The surface this binder covers, on an AMP-binding protein from Pseudomonas aeruginosa, is a largely hydrophobic patch formed by two helices and a neighboring strand, with polar and charged residues around its rim. The binder is an 85-residue minibinder that meets it with an N-terminal loop and two helices.

Target: AAGVHGEIELSYRELNRRANVLAHRLRAEGVGPDVPVGIAMQRSPELVVALLAALKAGGAYVPMDPSYPAERLAFLAEDSGIGLLLTQTFLQDELPFNAQLTNLCLDDPSLF

Starting binder: QTVSIREFLDVQEEGDGRAEELVEEAAGSGDAAIERRARREARRLFRLLIAMFMERDGSLSPESARRDLRRRFDRLIERYRRELQ

Folding the sequences together gives this model.
Amino acid sequence: AAGVHGEIELSYRELNRRANVLAHRLRAEGVGPDVPVGIAMQRSPELVVALLAALKAGGAYVPMDPSYPAERLAFLAEDSGIGLLLTQTFLQDELPFNAQLTNLCLDDPSLF
Amino acid sequence: QTVSIREFLDVQEEGDGRAEELVEEAAGSGDAAIERRARREARRLFRLLIAMFMERDGSLSPESARRDLRRRFDRLIERYRRELQ
Repeated sequence: AAGVHGEIELSYRELNRRANVLAHRLRAEGVGPDVPVGIAMQRSPELVVALLAALKAGGAYVPMDPSYPAERLAFLAEDSGIGLLLTQTFLQDELPFNAQLTNLCLDDPSLF
Repeated sequence: QTVSIREFLDVQEEGDGRAEELVEEAAGSGDAAIERRARREARRLFRLLIAMFMERDGSLSPESARRDLRRRFDRLIERYRRELQ
């Protein structure tokens, strides 16, 4: 897990590389100034990558802290109108979002 | 140069709270266009956060980035308060 040895250090170069790859994918999914992306992730290097990518894609993000009550998460998703969610594999089945919401799990290394 | 994930996220979370405050001020106008402008301006400040952390020659400590972001949000919030009185 992140921080097991107290090390959560990534170079700016690696963060930027991952964020650029993801940003291209987000734009291909339609993310932009009027199309936000949801971010439901635990604090982690992947969360930083998600935040940077959303901003690099020119879009807004909707923070959806996984610790929020399920009804609050559902309201945020419905109110924001997101069609795409950045999340983590272990959270994917626990979050209260409908099946039509497309997920990208940033702990999947094949994305990068 | 490396990035402390904890410190980056702490700065970003503080910025999210300030962005909510800004949007609340704009929402007090009852004008959706003013609220949309406030959200756009908040997004611009977060892009400055990226620049502060990610530019190689302009590396900024997390403490300095937090201070600068807070200052910029404070000025923006004050401006909205004056405009909407």

All structures and binding outcomes here are computed predictions, and none has been measured. Each design makes one or more swaps in the incumbent, the best binder so far, and is compared with it.

Here's the takeaway for M54I: predicted binding holds steady. The binder's M54, in a loop after its second helix, lies against target Y12, L15, N16 and L52. The shorter isoleucine keeps only Y12 and L52, suggesting that methionine's extra reach adds little. The starting binder remains the incumbent.

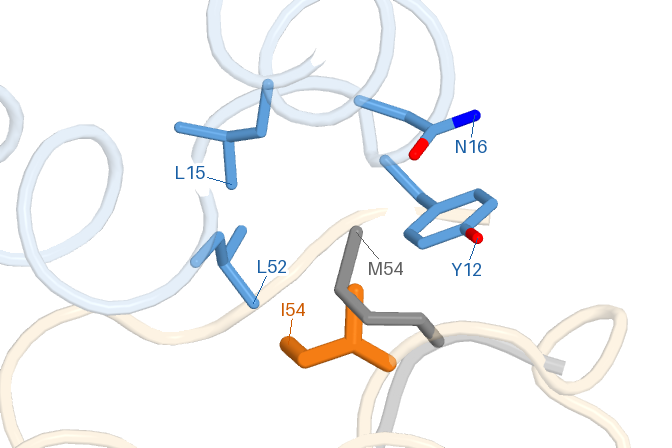
M54I, with the old side chain in gray, the new one in orange, and target Y12, L15, N16 and L52 in blue. Dashes in these pictures mark polar contacts in a single prediction; the description keeps to bonds found in a majority of the models.

The modelled interaction of the F46M variant gains strength over the incumbent. On the binder's second helix, F46 rests against target L55, which methionine only grazes, while binder T2 picks up target L10. These contacts hardly explain the gain, though a flexible side chain may let the helix settle more easily. F46M is carried forward.

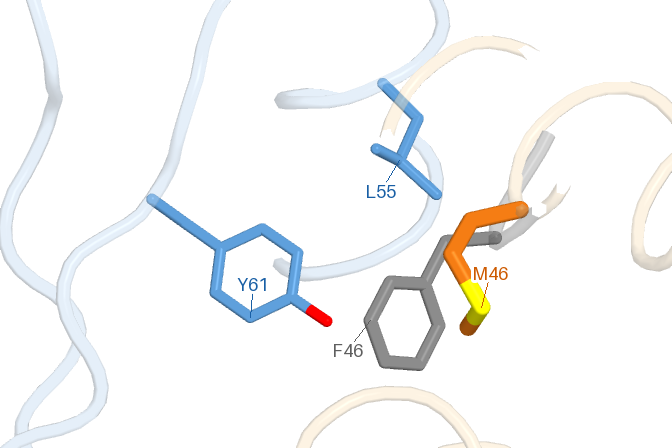
F46M beside target L55 and Y61.

The R43W variant is predicted to bind the target about as well as the incumbent. The binder's R43, also on the second helix, touches target A60, and tryptophan spreads across target L55, G59 and A60. The wider coverage brings no clear benefit in this design, so the swap is set aside.

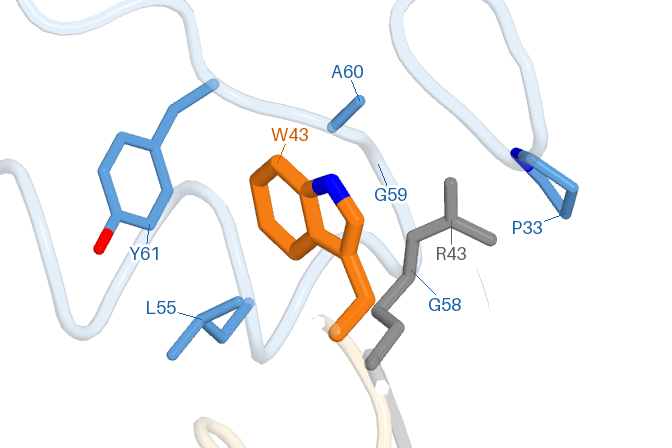
R43W with target L55, G59, A60 and nearby residues.

For D16A together with M54V, predicted binding deteriorates. D16, on the binder's first helix, leans on target Y61 and hydrogen-bonds to it, whereas alanine makes no lasting contact. V54 keeps target Y12 and L52 and adds a backbone hydrogen bond to Y12. Losing touch with Y61 is a plausible cause, but the swaps are not tested separately. Neither is kept.

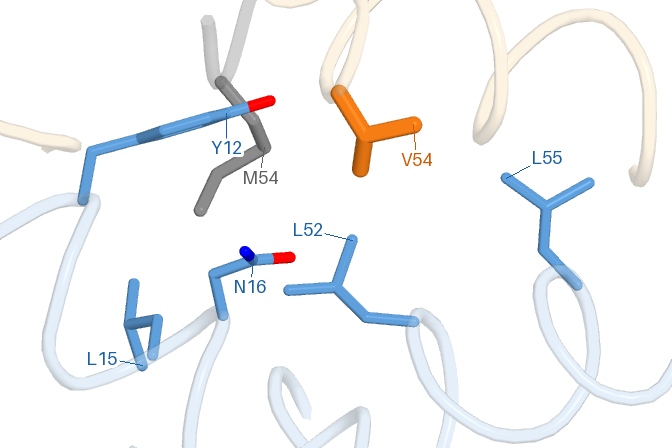
M54V near target Y12, L15, N16 and L52.

With L9I and E13A, the modelled interaction loses strength against the incumbent. On the binder's first helix, L9 nestles among target R43, L47 and V48, and E13 forms a salt bridge with that arginine. The variant cannot be placed reliably on the target, so its contacts are unknown. Altered shape, lost charge or both could be responsible, and the pair is dropped.

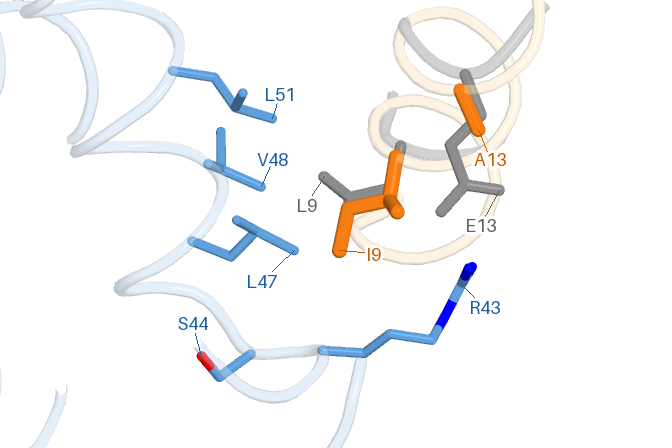
L9I and E13A with target R43, L47, V48 and nearby residues.

The V3I variant is expected to bind about as well as the incumbent. In the binder's N-terminal loop, either residue makes a backbone-to-backbone hydrogen bond with target L10 and touches target Y12 and L15. The extra carbon finds no new partner, and valine stays.

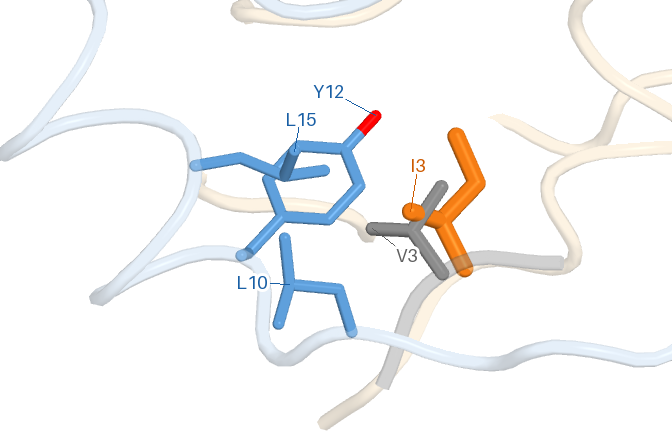
V3I beside target L10, Y12 and L15.

Here's the takeaway for V3L with M54R: predicted binding improves greatly. Binder L3 keeps target Y12 but gives up L15 and the backbone bond to L10. Binder R54 has no persistent partner, where methionine touched target Y12 and L52, and the salt bridge from binder R6 to target E7 goes too.

The gains come elsewhere, as binder L49, I50 and F53 meet target L55, K56 and Y12, respectively. This suggests that the binder reseats itself, bringing more of its second helix onto the patch. Neither swap can be credited alone, and both enter the incumbent.

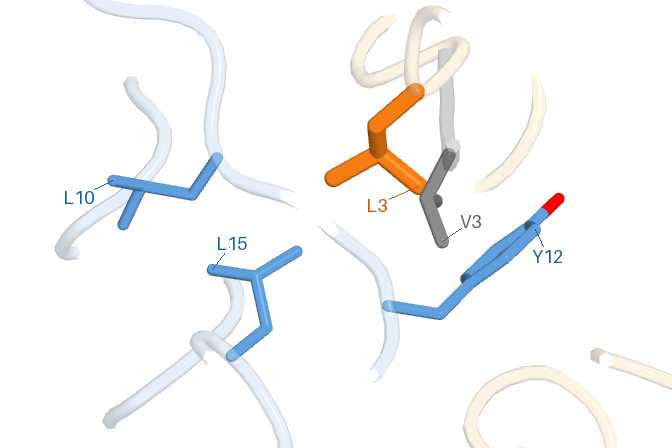
V3L with target L10, Y12 and L15.

The interaction computed for L9Q is far weaker than the incumbent's. The binder's L9 touches target R43, L47 and V48, but glutamine retains only R43. A polar amide is probably a poor match for the leucine and valine, whose greasy side chains offer it no hydrogen bonds. L9 stays.

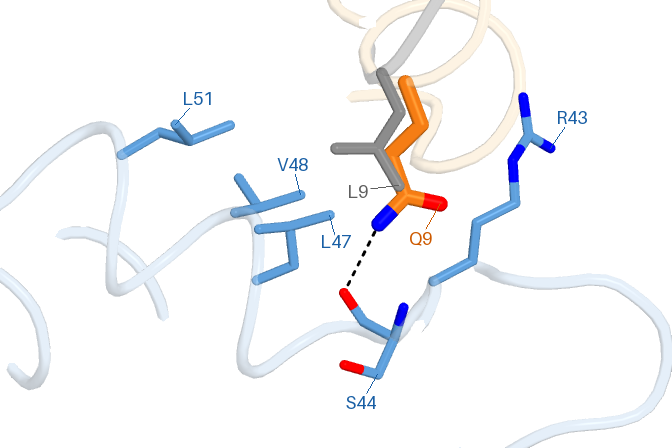
L9Q facing target R43, L47, V48 and their neighbors.

The M46R variant is predicted to bind the target much worse. The binder's M46 brushes target L55 and Y61, while arginine settles against Y61 alone. Binder F53 gains target N16 but loses V48, and binder E55 loses its salt bridge to target R13. A long, charged side chain here seems to disturb the seating of the helix, so methionine is retained.

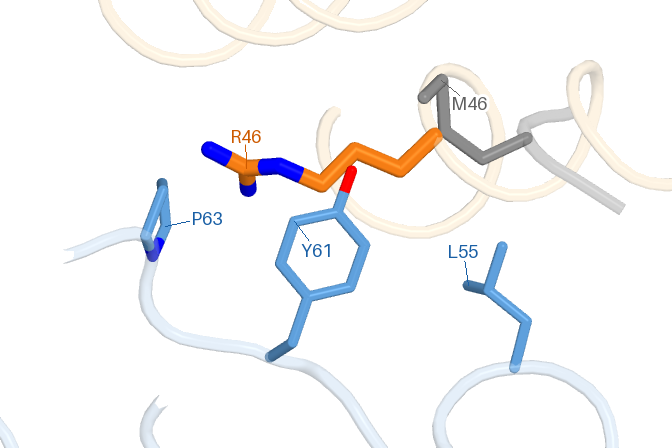
M46R near target L55, Y61 and P63.

For L49E, predicted binding deteriorates sharply. The binder's L49, on the second helix, lies against target L55. Glutamate loses that contact, and binder F53 again comes away from target V48. A carboxylate is costly to strip of water and gains little beside a leucine, which may account for the drop. The incumbent is unchanged.

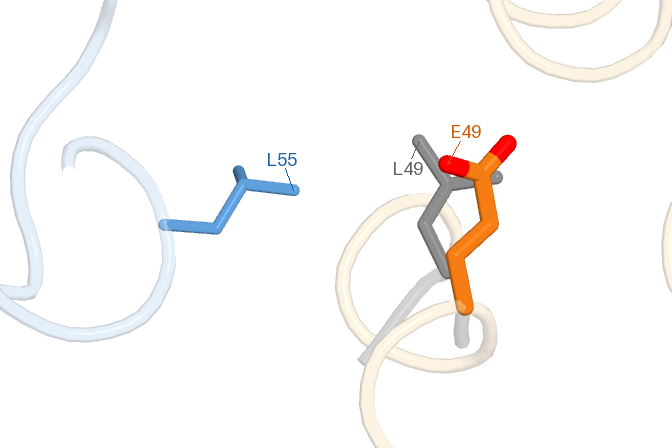
L49E and target L55.

The M52L variant's modelled interaction loses a great deal of strength. The binder's M52, on the same helix, only skims target Y12, and leucine has no stable target contact. Although binder M46 moves onto target Y61, binder L49 and F53 leave target L55 and V48, and binder R47 loses a hydrogen bond to the target's L55 backbone. The effect looks indirect, perhaps a branched side chain shifting the helix. M52 stays.

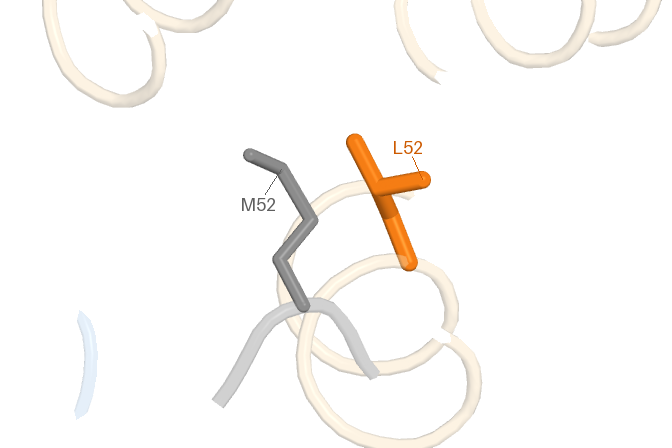
M52L, with the old binder laid onto the new pose and no target residue near enough to be drawn.

Tried on the present incumbent, the R43W variant is predicted to bind the target better. The binder's arginine touches target A60, whereas tryptophan covers target L55, A60 and Y61. Its broad ring now reaches the tyrosine, which it missed earlier, possibly because V3L and M54R have changed how the binder sits. A swap's value can depend on its background, and this time R43W is kept.

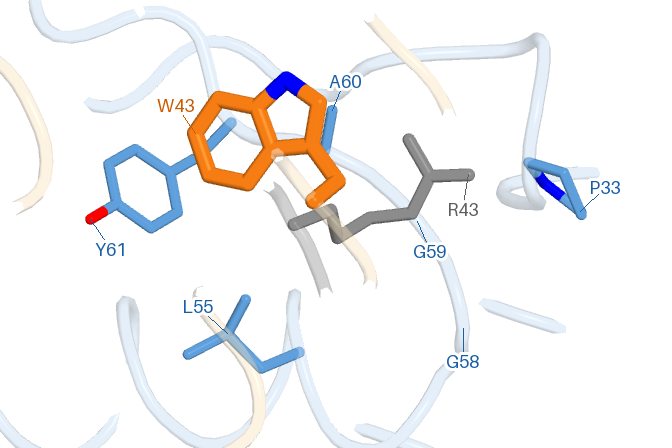
R43W with target L55, A60, Y61 and nearby residues.

Here's the takeaway for F8Y: predicted binding deteriorates. F8, on the binder's first helix, contacts target V48 and L52, and tyrosine keeps only V48. Binder W43 trades target Y61 for G58 and G59, hydrogen-bonding to the latter's backbone, while binder L49 loses target L55. The added hydroxyl probably fits poorly among these nonpolar residues, and F8 remains.

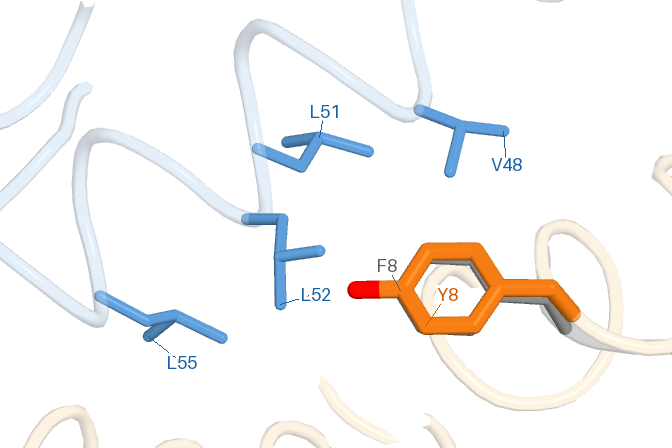
F8Y facing target V48, L51, L52 and L55.

With L49A, the modelled interaction falls far below the incumbent's. Alanine at binder position 49 no longer reaches target L55. Binder L3, I50 and F53 also lose target Y12, K56 and L15, respectively, although binder I5 gains target I8 and binder R54 gains Y12. Since alanine carries no charge, this result and L49E together suggest that leucine's hydrophobic bulk is what matters. L49 stays.

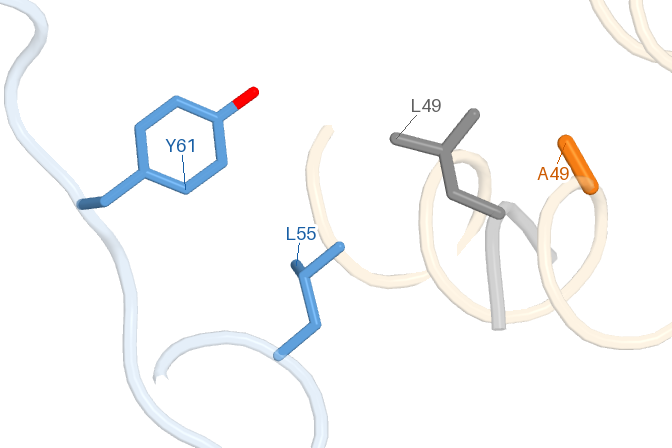
L49A near target L55 and Y61.

The I50T variant is expected to bind the target worse. The binder's I50, on the second helix, presses against target L55 and K56, while threonine makes only glancing contact with these and target L52. Threonine is similarly branched but smaller and more polar, so it likely buries less hydrophobic surface. Isoleucine is retained.

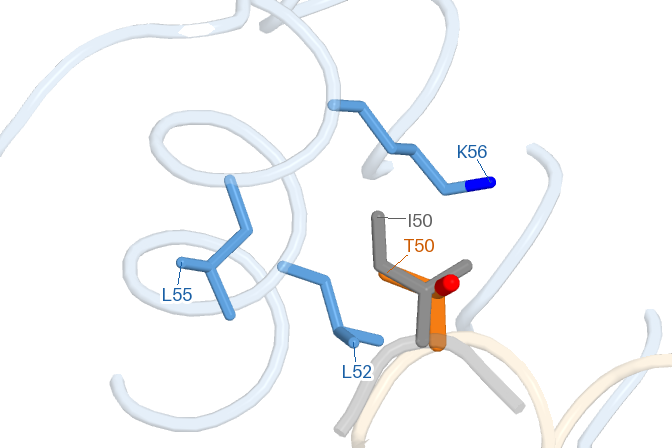
I50T beside target L52, L55 and K56.

For I5M together with L9E, predicted binding deteriorates severely. On the binder's first helix, I5 sits against target S44, P45 and V48, and L9 against target R43, L47 and V48. No dependable bound arrangement emerges for the variant. A charge at position 9 is a reasonable suspect given L9Q, but the part played by I5M is unknown. Both are discarded.

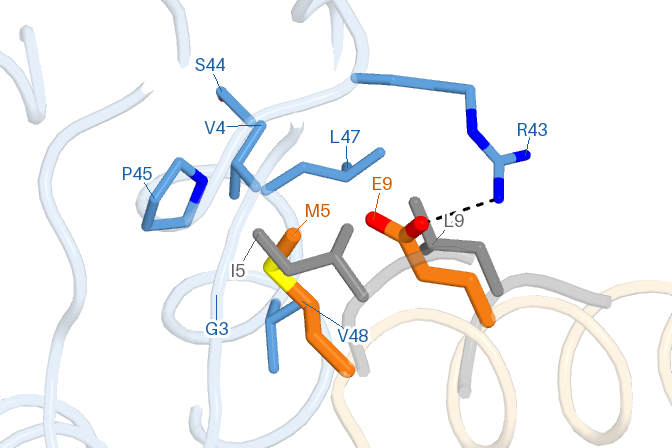
I5M and L9E with target R43, S44, P45, L47, V48 and nearby residues.

The modelled interaction of the D16V variant gains strength over the incumbent. Valine gives up the hydrogen bond from binder D16 to target Y61, but still touches that ring and extends to target P63. Binder F8 and E55 gain target L51 and Y12, while binder T2 and L3 lose target E9 and L15. The hydrogen bond appears dispensable when the side chain offers enough nonpolar surface, which alanine may have lacked. D16V is kept.

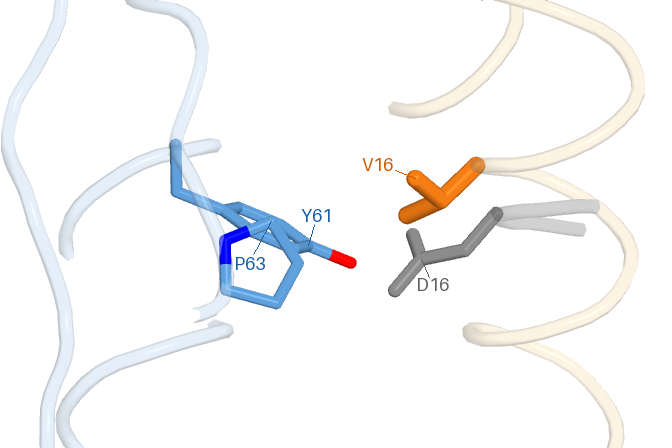
D16V beside target Y61 and P63.

The best design overall carries V3L, D16V, R43W, F46M and M54R. It has a confidently modelled interface and is predicted to bind far better than the starting binder.

Final binder: QTLSIREFLDVQEEGVGRAEELVEEAAGSGDAAIERRARREAWRLMRLLIAMFRERDGSLSPESARRDLRRRFDRLIERYRRELQ

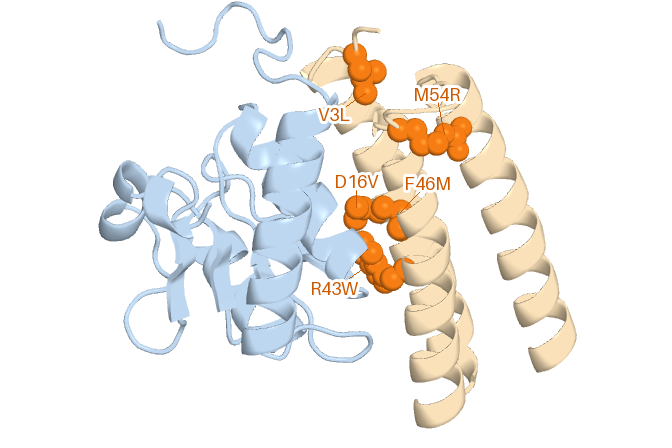
The final complex, with the target in pale blue, the binder in pale orange, and side chains that differ from the start as orange spheres.

Against this target, the predictions favor broad hydrophobic coverage by both binder helices. On the first, they favor leucine at 9 against target R43 and L47, phenylalanine at 8 against target V48 and L51, and valine at 16 against target Y61 and P63. On the second, they favor tryptophan at 43 across target L55, A60 and Y61, with full-sized aliphatic side chains at 49 and 50 around target L55. Methionine is preferred at 46 and 52, apparently for indirect reasons, and leucine at 3 with arginine at 54 is supported only as a pair.

Other parts of the modelled interface are not tested individually. Binder I5 covers target S44, P45 and V48, and binder F53 spans target Y12, L15, V48 and L52. Polar contacts include a hydrogen bond from binder Q12 to target Y61 and a salt bridge from binder R40 to target D34.

The predictions disfavor polar or charged side chains at binder positions 8, 9, 46, 49 and 50, shrinking 49 to alanine, and leucine at 52. Above all, they favor keeping the second helix seated, since several of the largest predicted losses come with binder F53 slipping away from target V48 or L15.